# A minibinder against a mycobacterial SCP2 domain

An exposed methionine, set on a helix between a leucine and a pair of arginines, was the most distinctive residue of this site on the SCP2 sterol-binding domain-containing protein from Mycobacterium sp.

Target sequence: MEKEKYHATIAAVFARSVDKPQMRGLDGTNKTMAFGTIDYPDIAWHIDVSGRAKFVEGEPDSAPVVTATALSDDWVKLFAGKLSATQALMRRKLKVKGSVVALTALPVEIMTRSYEEAIDAGEVTV

Starting binder, 66 residues: SLSPEEAEKRREENEANAALLIEVLEKHGDKLSAEELEDILEEMIIGEAPPEQLEEARRLIARAKQ

Predicted complex (target, then binder):
Amino acid sequence: MEKEKYHATIAAVFARSVDKPQMRGLDGTNKTMAFGTIDYPDIAWHIDVSGRAKFVEGEPDSAPVVTATALSDDWVKLFAGKLSATQALMRRKLKVKGSVVALTALPVEIMTRSYEEAIDAGEVTV
Amino acid sequence: SLSPEEAEKRREENEANAALLIEVLEKHGDKLSAEELEDILEEMIIGEAPPEQLEEARRLIARAKQ
């Protein structure tokens, strides 16, 4: 996937996800999670959960409890529901450093819904 | 085809990744559906996790379904 298309896609997914009710379980937990992109290392995100959860572009200021890294194409497949986190891990498409258990708090199903909504709204092309 | 060195590195990575899934089963297995639990086992089999990890996964899945 082209860099600009990937960046727009992940930003749209995060923007549509952040206010969904399922995200409130992360609020105030202080379990910062970082997300890296193998083919585009300058595109990084983290979830700041010191208060109401928010997606922040760039590297976190403090050490995250977990960092998950994948190719841009694999991140999009994960959001699209075409690749499960279990599949990605066992097929060496998702690399995890730190607490894998912390990642289970992410409501992946609502991110898939956000991806579908972004496509329907014309914010993301397939 | 993989060289012997590449095949060994792949097996080590698969074992390490399977250990992460064992941790999920241990600490969060009771919050997973039966379908999610069986998917973990299936992917561990496909990923050629060692027999001892598969046995542990089966035990943890059985416990989680109780």

All structures here were modeled, so every effect on binding is a prediction and not a measurement.

The binder's first helix ran from target Arg92, past Leu89 and that methionine, Met90, to Val100, Val101 and Thr104. Its second helix lay against target Thr86, Gln87, Met90 and Arg91. Each round made one mutation in the binder, starting from the running best.

## The first helix, from target Leu89 to Thr104

Round 1 tried Leu20→Tyr, and computed binding went down sharply. The leucine had rested against target Leu89 and Val100, whereas the tyrosine variant could not be placed reliably. A rigid phenol ring was probably too bulky for that spot.

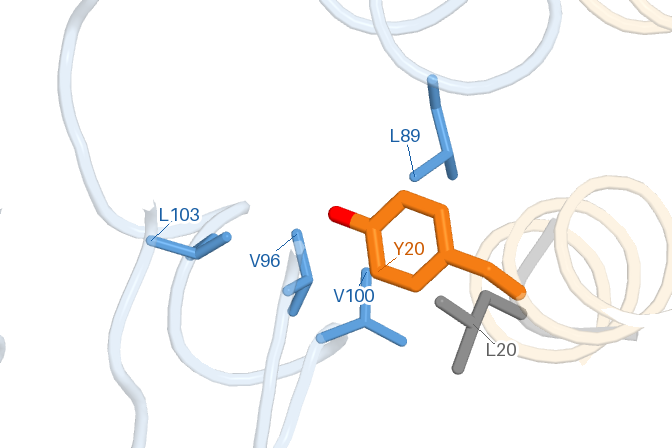
Leu20→Tyr overlaid on the earlier pose, with the old side chain gray, the new one orange, and target Leu89, Val96, Val100 and Leu103 blue. Here and below, any dashes link polar atoms that lie close in one sampled model; the text counts only contacts that most of the models share.

In round 2, His28→Asn left computed binding about level. The histidine had only grazed target Thr104, and the asparagine formed a hydrogen bond to it. Such a bond may gain little when it replaces bonds to water. The starting design remained the running best.

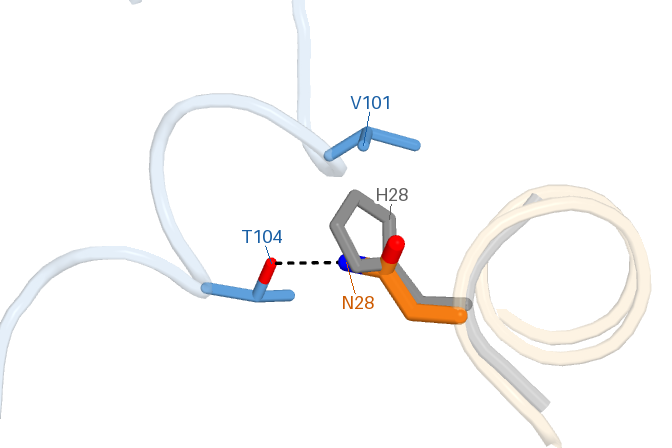
His28→Asn beside target Val101 and Thr104.

Leu20→Lys, in round 3, was superior by the score and became the running best. The lysine kept the contacts with target Leu89 and Val100 and also reached Val96, on a strand. Lysine's flexible hydrocarbon stem can lie along a nonpolar surface while its charge stays in water, which may be why it suited this patch. Shifts elsewhere could also have contributed: binder Glu13 gained a salt bridge to target Lys95 and binder Asp39 a hydrogen bond to target Ser84, although binder Glu23 lost touch with target Val100.

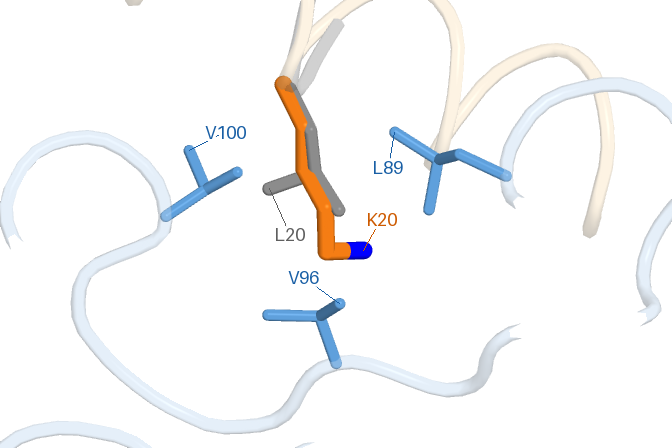
Leu20→Lys with target Leu89, Val96 and Val100.

Round 4 repeated His28→Asn, now alongside Lys20, and the predicted effect was strongly negative. The histidine's slight contact with target Thor104 did not explain why the variant had no dependable pose. A mutation that is neutral in one background need not be neutral in another.

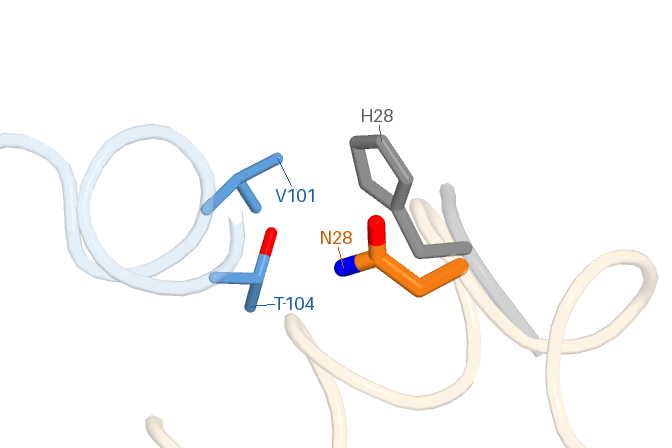
His28→Asn overlaid on the earlier pose, near target Val101 and Thr104.

## The target's loops at Ser84 and Arg92

Asp39→Ser, on the second helix, was computed to be highly unfavorable in round 5. The aspartate had hydrogen-bonded to target Ser84, and with serine no convincing complex emerged. A shorter, uncharged side chain may have been unable to make the same link.

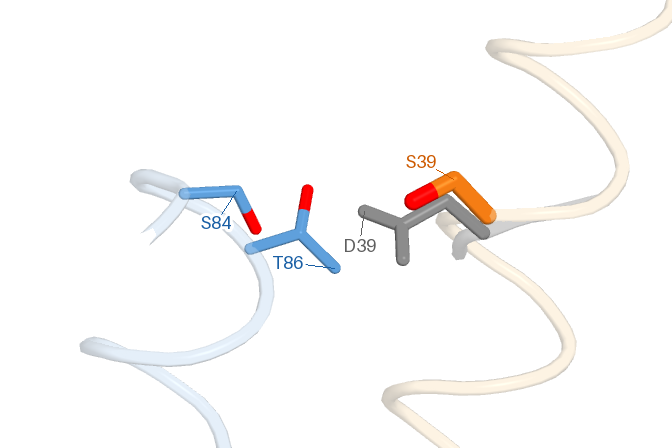
Asp39→Ser superimposed on the earlier pose, with target Ser84 and Thr86.

Round 6 introduced Arg10→Trp, which was far inferior by the score. This first-helix arginine had leaned on target Arg92 despite their like charges, and the tryptophan variant's position was uncertain. Arginine side chains can stack on each other, so the apparent repulsion may have been a useful contact.

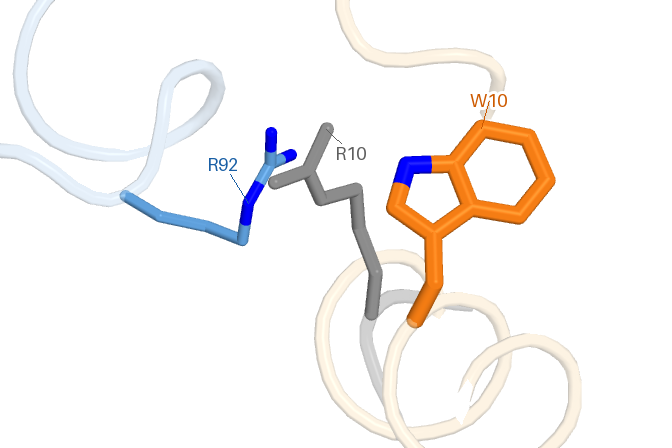
Arg10→Trp laid onto the earlier pose beside target Arg92.

## The surface around target Leu89 and Met90

With Lys20→Glu in round 7, computed binding went down steeply. Lysine had spanned target Leu89, Val96 and Val100, while glutamate gave no trustworthy arrangement. Since uncharged leucine had also fitted here, the likelier problem was a shorter stem holding a carboxylate against nonpolar side chains, rather than the missing positive charge alone.

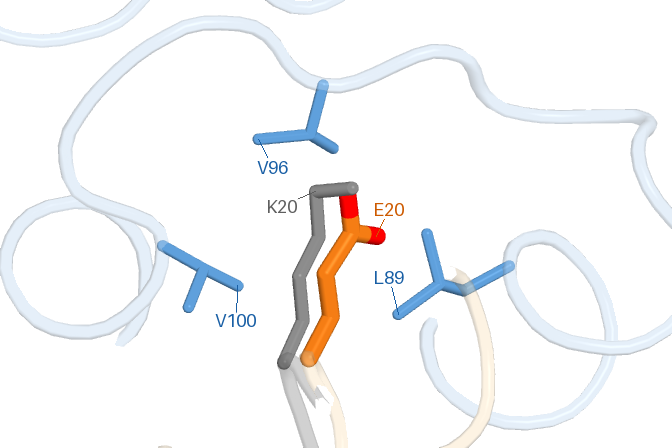
Lys20→Glu overlaid on the earlier pose, with target Leu89, Val96 and Val100.

The predicted effect of Glu43→Trp, in round 8, was large and negative. From the second helix, the glutamate had lain against target Thr86, Gln87 and Met90 and formed a salt bridge with Arg91. Tryptophan cannot make that ion pair and needs much more room, either of which could explain why the variant did not dock convincingly.

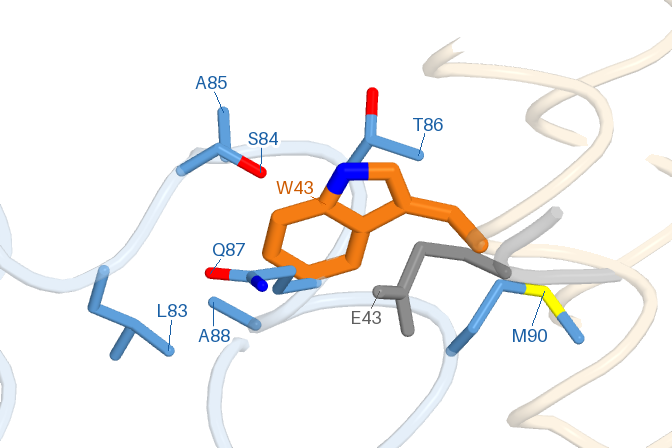
Glu43→Trp superimposed on the earlier pose, with target Leu83 through Ala88 and Met90.

Round 9 made Leu21→Phe, which was computed to be very unfavorable. The leucine had nestled among target Thr86, Leu89 and Met90, and the variant had no reliable placement. Both side chains are hydrophobic, so size and shape probably made the difference.

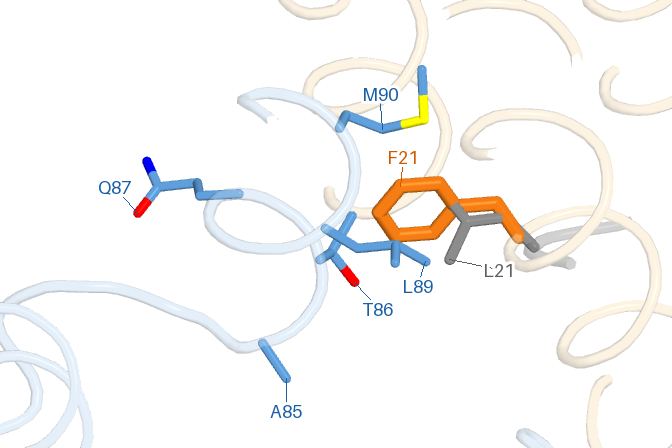
Leu21→Phe laid onto the earlier pose, near target Thr86, Leu89 and Met90.

Met44→Ile followed in round 10 and was much inferior by the score. The binder's methionine had only brushed target Met90, too little to account for the loss of a well-defined pose. A β-branched residue might have disturbed the packing between the binder's own helices.

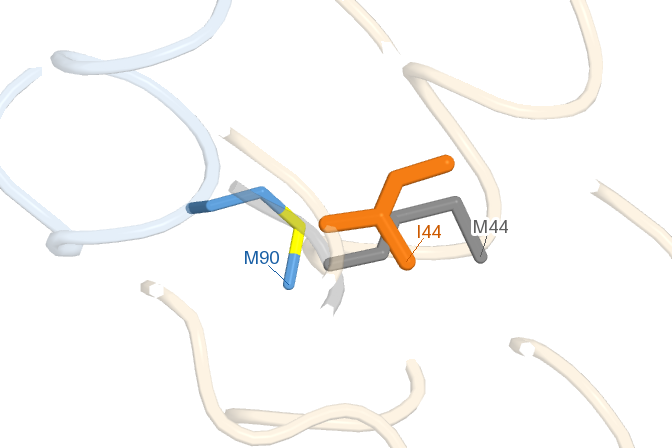
Met44→Ile overlaid on the earlier pose beside target Met90.

In round 11, Gly47→Ala had a positive predicted effect, and it joined Lys20 in the running best. Like the glycine, the alanine made only marginal contact with target Met90, so direct packing did not explain the gain. Alanine favors helices more than glycine does and may have steadied the second helix. On the first helix, Asn17 gained contact with target Met90, while binder Asn14 and Leu21 lost their packing against target Arg92 and Thr86, respectively.

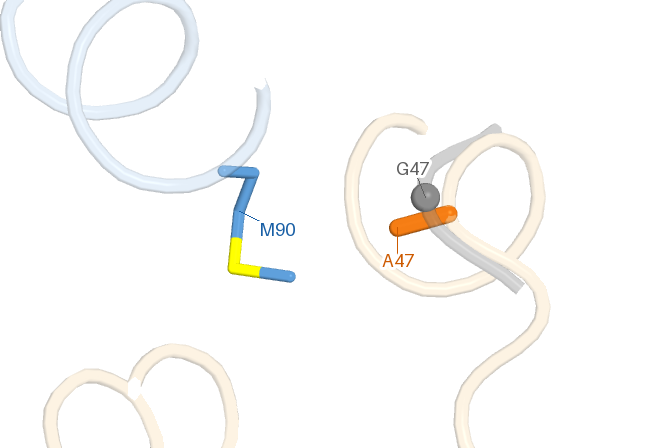
Gly47→Ala next to target Met90.

Computed binding went far down with Ala18→Gly in round 12. The alanine had sat against target Met90, and without its methyl group the binder found no clear position. Glycine probably both removed that contact and loosened the first helix.

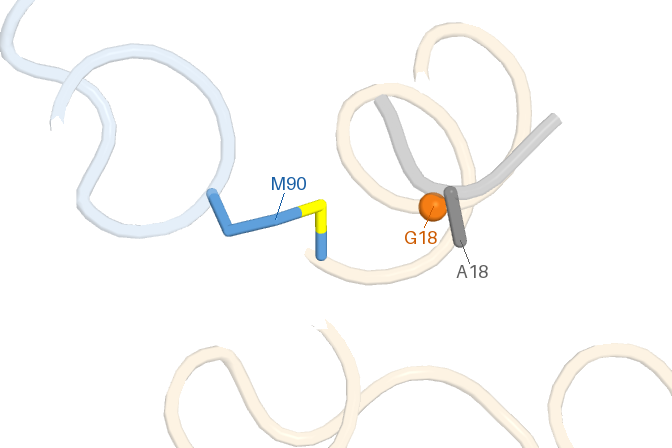
Ala18→Gly superimposed on the earlier pose, with target Met90.

## The target's basic edge at Arg92 and Lys95

Round 13 tested Glu13→Tyr, and it was computed to be strongly unfavorable. The glutamate had touched target Arg92 and paired with Lys95, whereas the tyrosine complex was poorly defined. A neutral ring presumably could not substitute for an acid on this positively charged stretch.

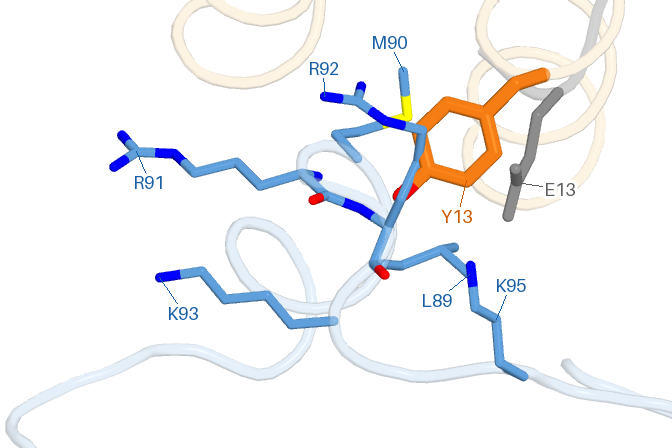
Glu13→Tyr laid onto the earlier pose, with target Leu89 through Lys93 and Lys95.

Asn14→Arg, in round 14, was far inferior to the running best by the score. The asparagine had hydrogen-bonded to target Arg92, and the variant could not be positioned with confidence. Replacing a small hydrogen-bond acceptor with a long cation likely brought crowding and repulsion.

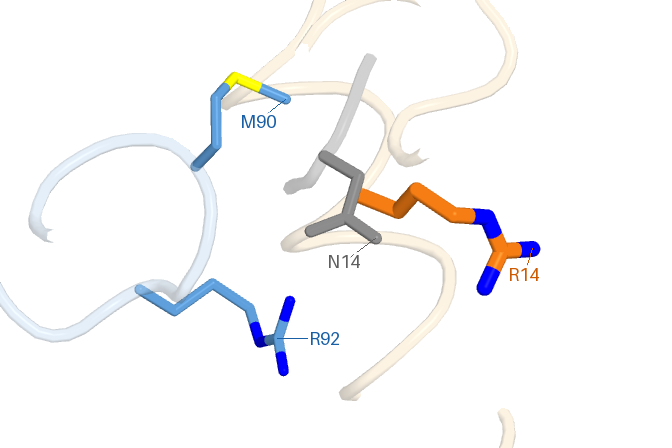
Asn14→Arg overlaid on the earlier pose, near target Met90 and Arg92.

## The first helix against target Val101 and Met90

For Glu23→Gly in round 15, the predicted effect was heavily negative. The glutamate had lain against target Val101, and the glycine variant lacked a credible pose. Lost side-chain contact, a more flexible helix, or both could have been responsible.

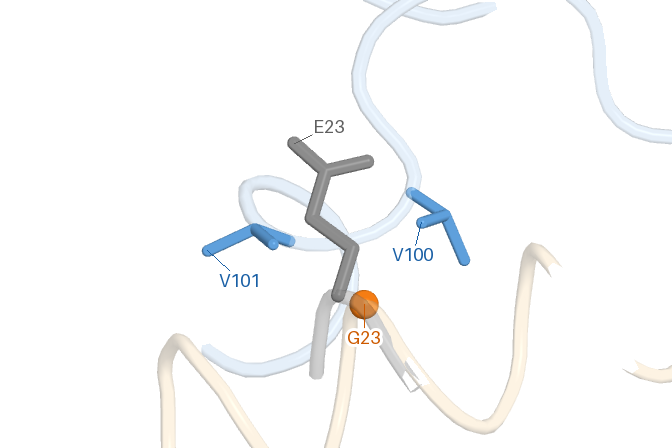
Glu23→Gly superimposed on the earlier pose, with target Val100 and Val101.

Round 16 tried Glu23→Ala, and computed binding again went down sharply, with no reliable complex. Because alanine suits a helix, flexibility alone was unlikely to explain both results. The glutamate's reach to target Val101, or its charge near binder Lys20 and Lys27, seemed to matter.

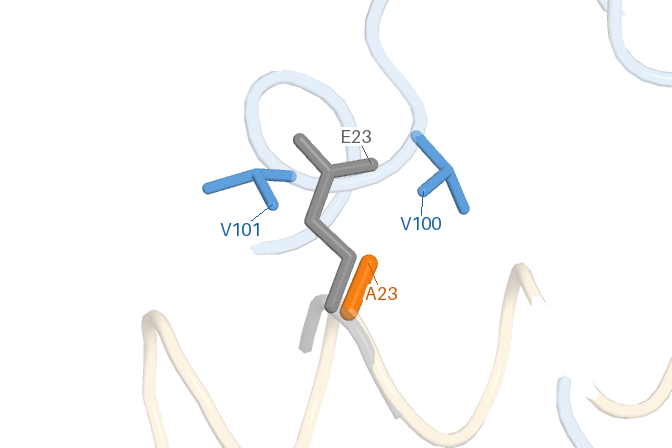
Glu23→Ala laid onto the earlier pose, with target Val100 and Val101.

In round 17, Ala18→Leu was computed to be highly unfavorable. Where alanine had fitted against target Met90, leucine left the binder's placement in doubt. Taken with the glycine result, this suggested a space with room for a methyl group and little more.

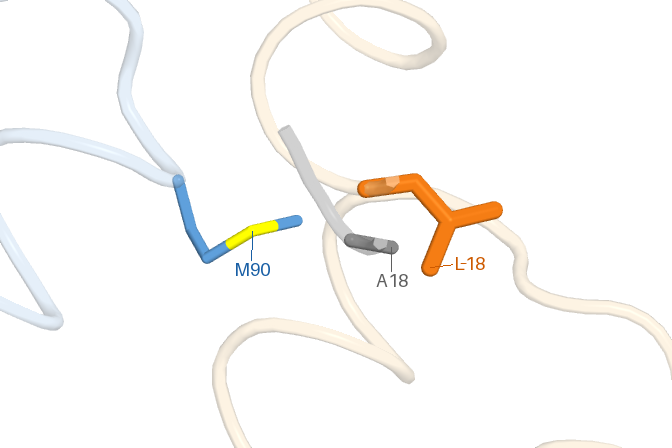
Ala18→Leu overlaid on the earlier pose beside target Met90.

## The whole interface

The best design overall came from round 11 and carried Leu20→Lys and Gly47→Ala. It was far superior to the start by the score, and its interface was predicted with confidence.

Final sequence: SLSPEEAEKRREENEANAAKLIEVLEKHGDKLSAEELEDILEEMIIAEAPPEQLEEARRLIARAKQ

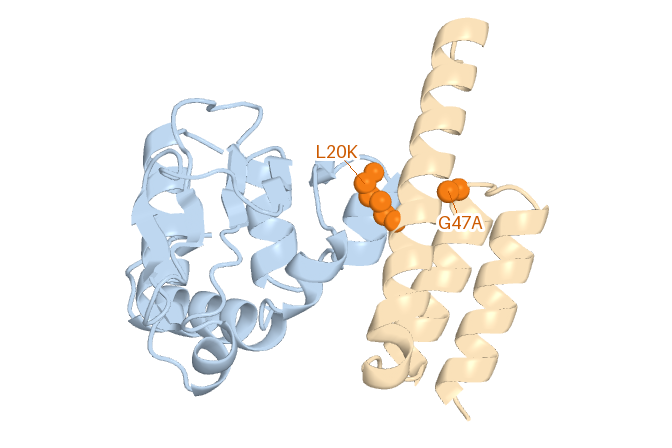
The final complex, with the target pale blue, the binder pale orange, and the side chains from Leu20→Lys and Gly47→Ala as orange spheres.

The predictions favored a close fit around target Leu89 and Met90. The binder supplied a small Ala18, an aliphatic Leu21 and an Asn17 hydrogen-bonded to the target's Leu89 backbone, with alanine preferred over glycine at position 47. Toward the target's valines, the predictions favored a long, flexible lysine at binder position 20 and glutamate at 23. Binder Val24 and Lys27 extended that contact, and Ile40 met target Thr86, although these, like Asn17, were never varied.

Around this center, the models favored polar partners: binder Glu13 for target Lys95, Asn14 for target Arg92, Asp39 for target Ser84 and Glu43 for target Arg91. They also favored keeping binder Arg10, His28 and Met44, for reasons the contacts left unclear. The changes to avoid, by these predictions, were the aromatic replacements tried at binder positions 10, 13, 20, 21 and 43, an acid at 20, arginine at 14, shorter side chains at 23 and 39, and either shrinking or enlarging the alanine at 18.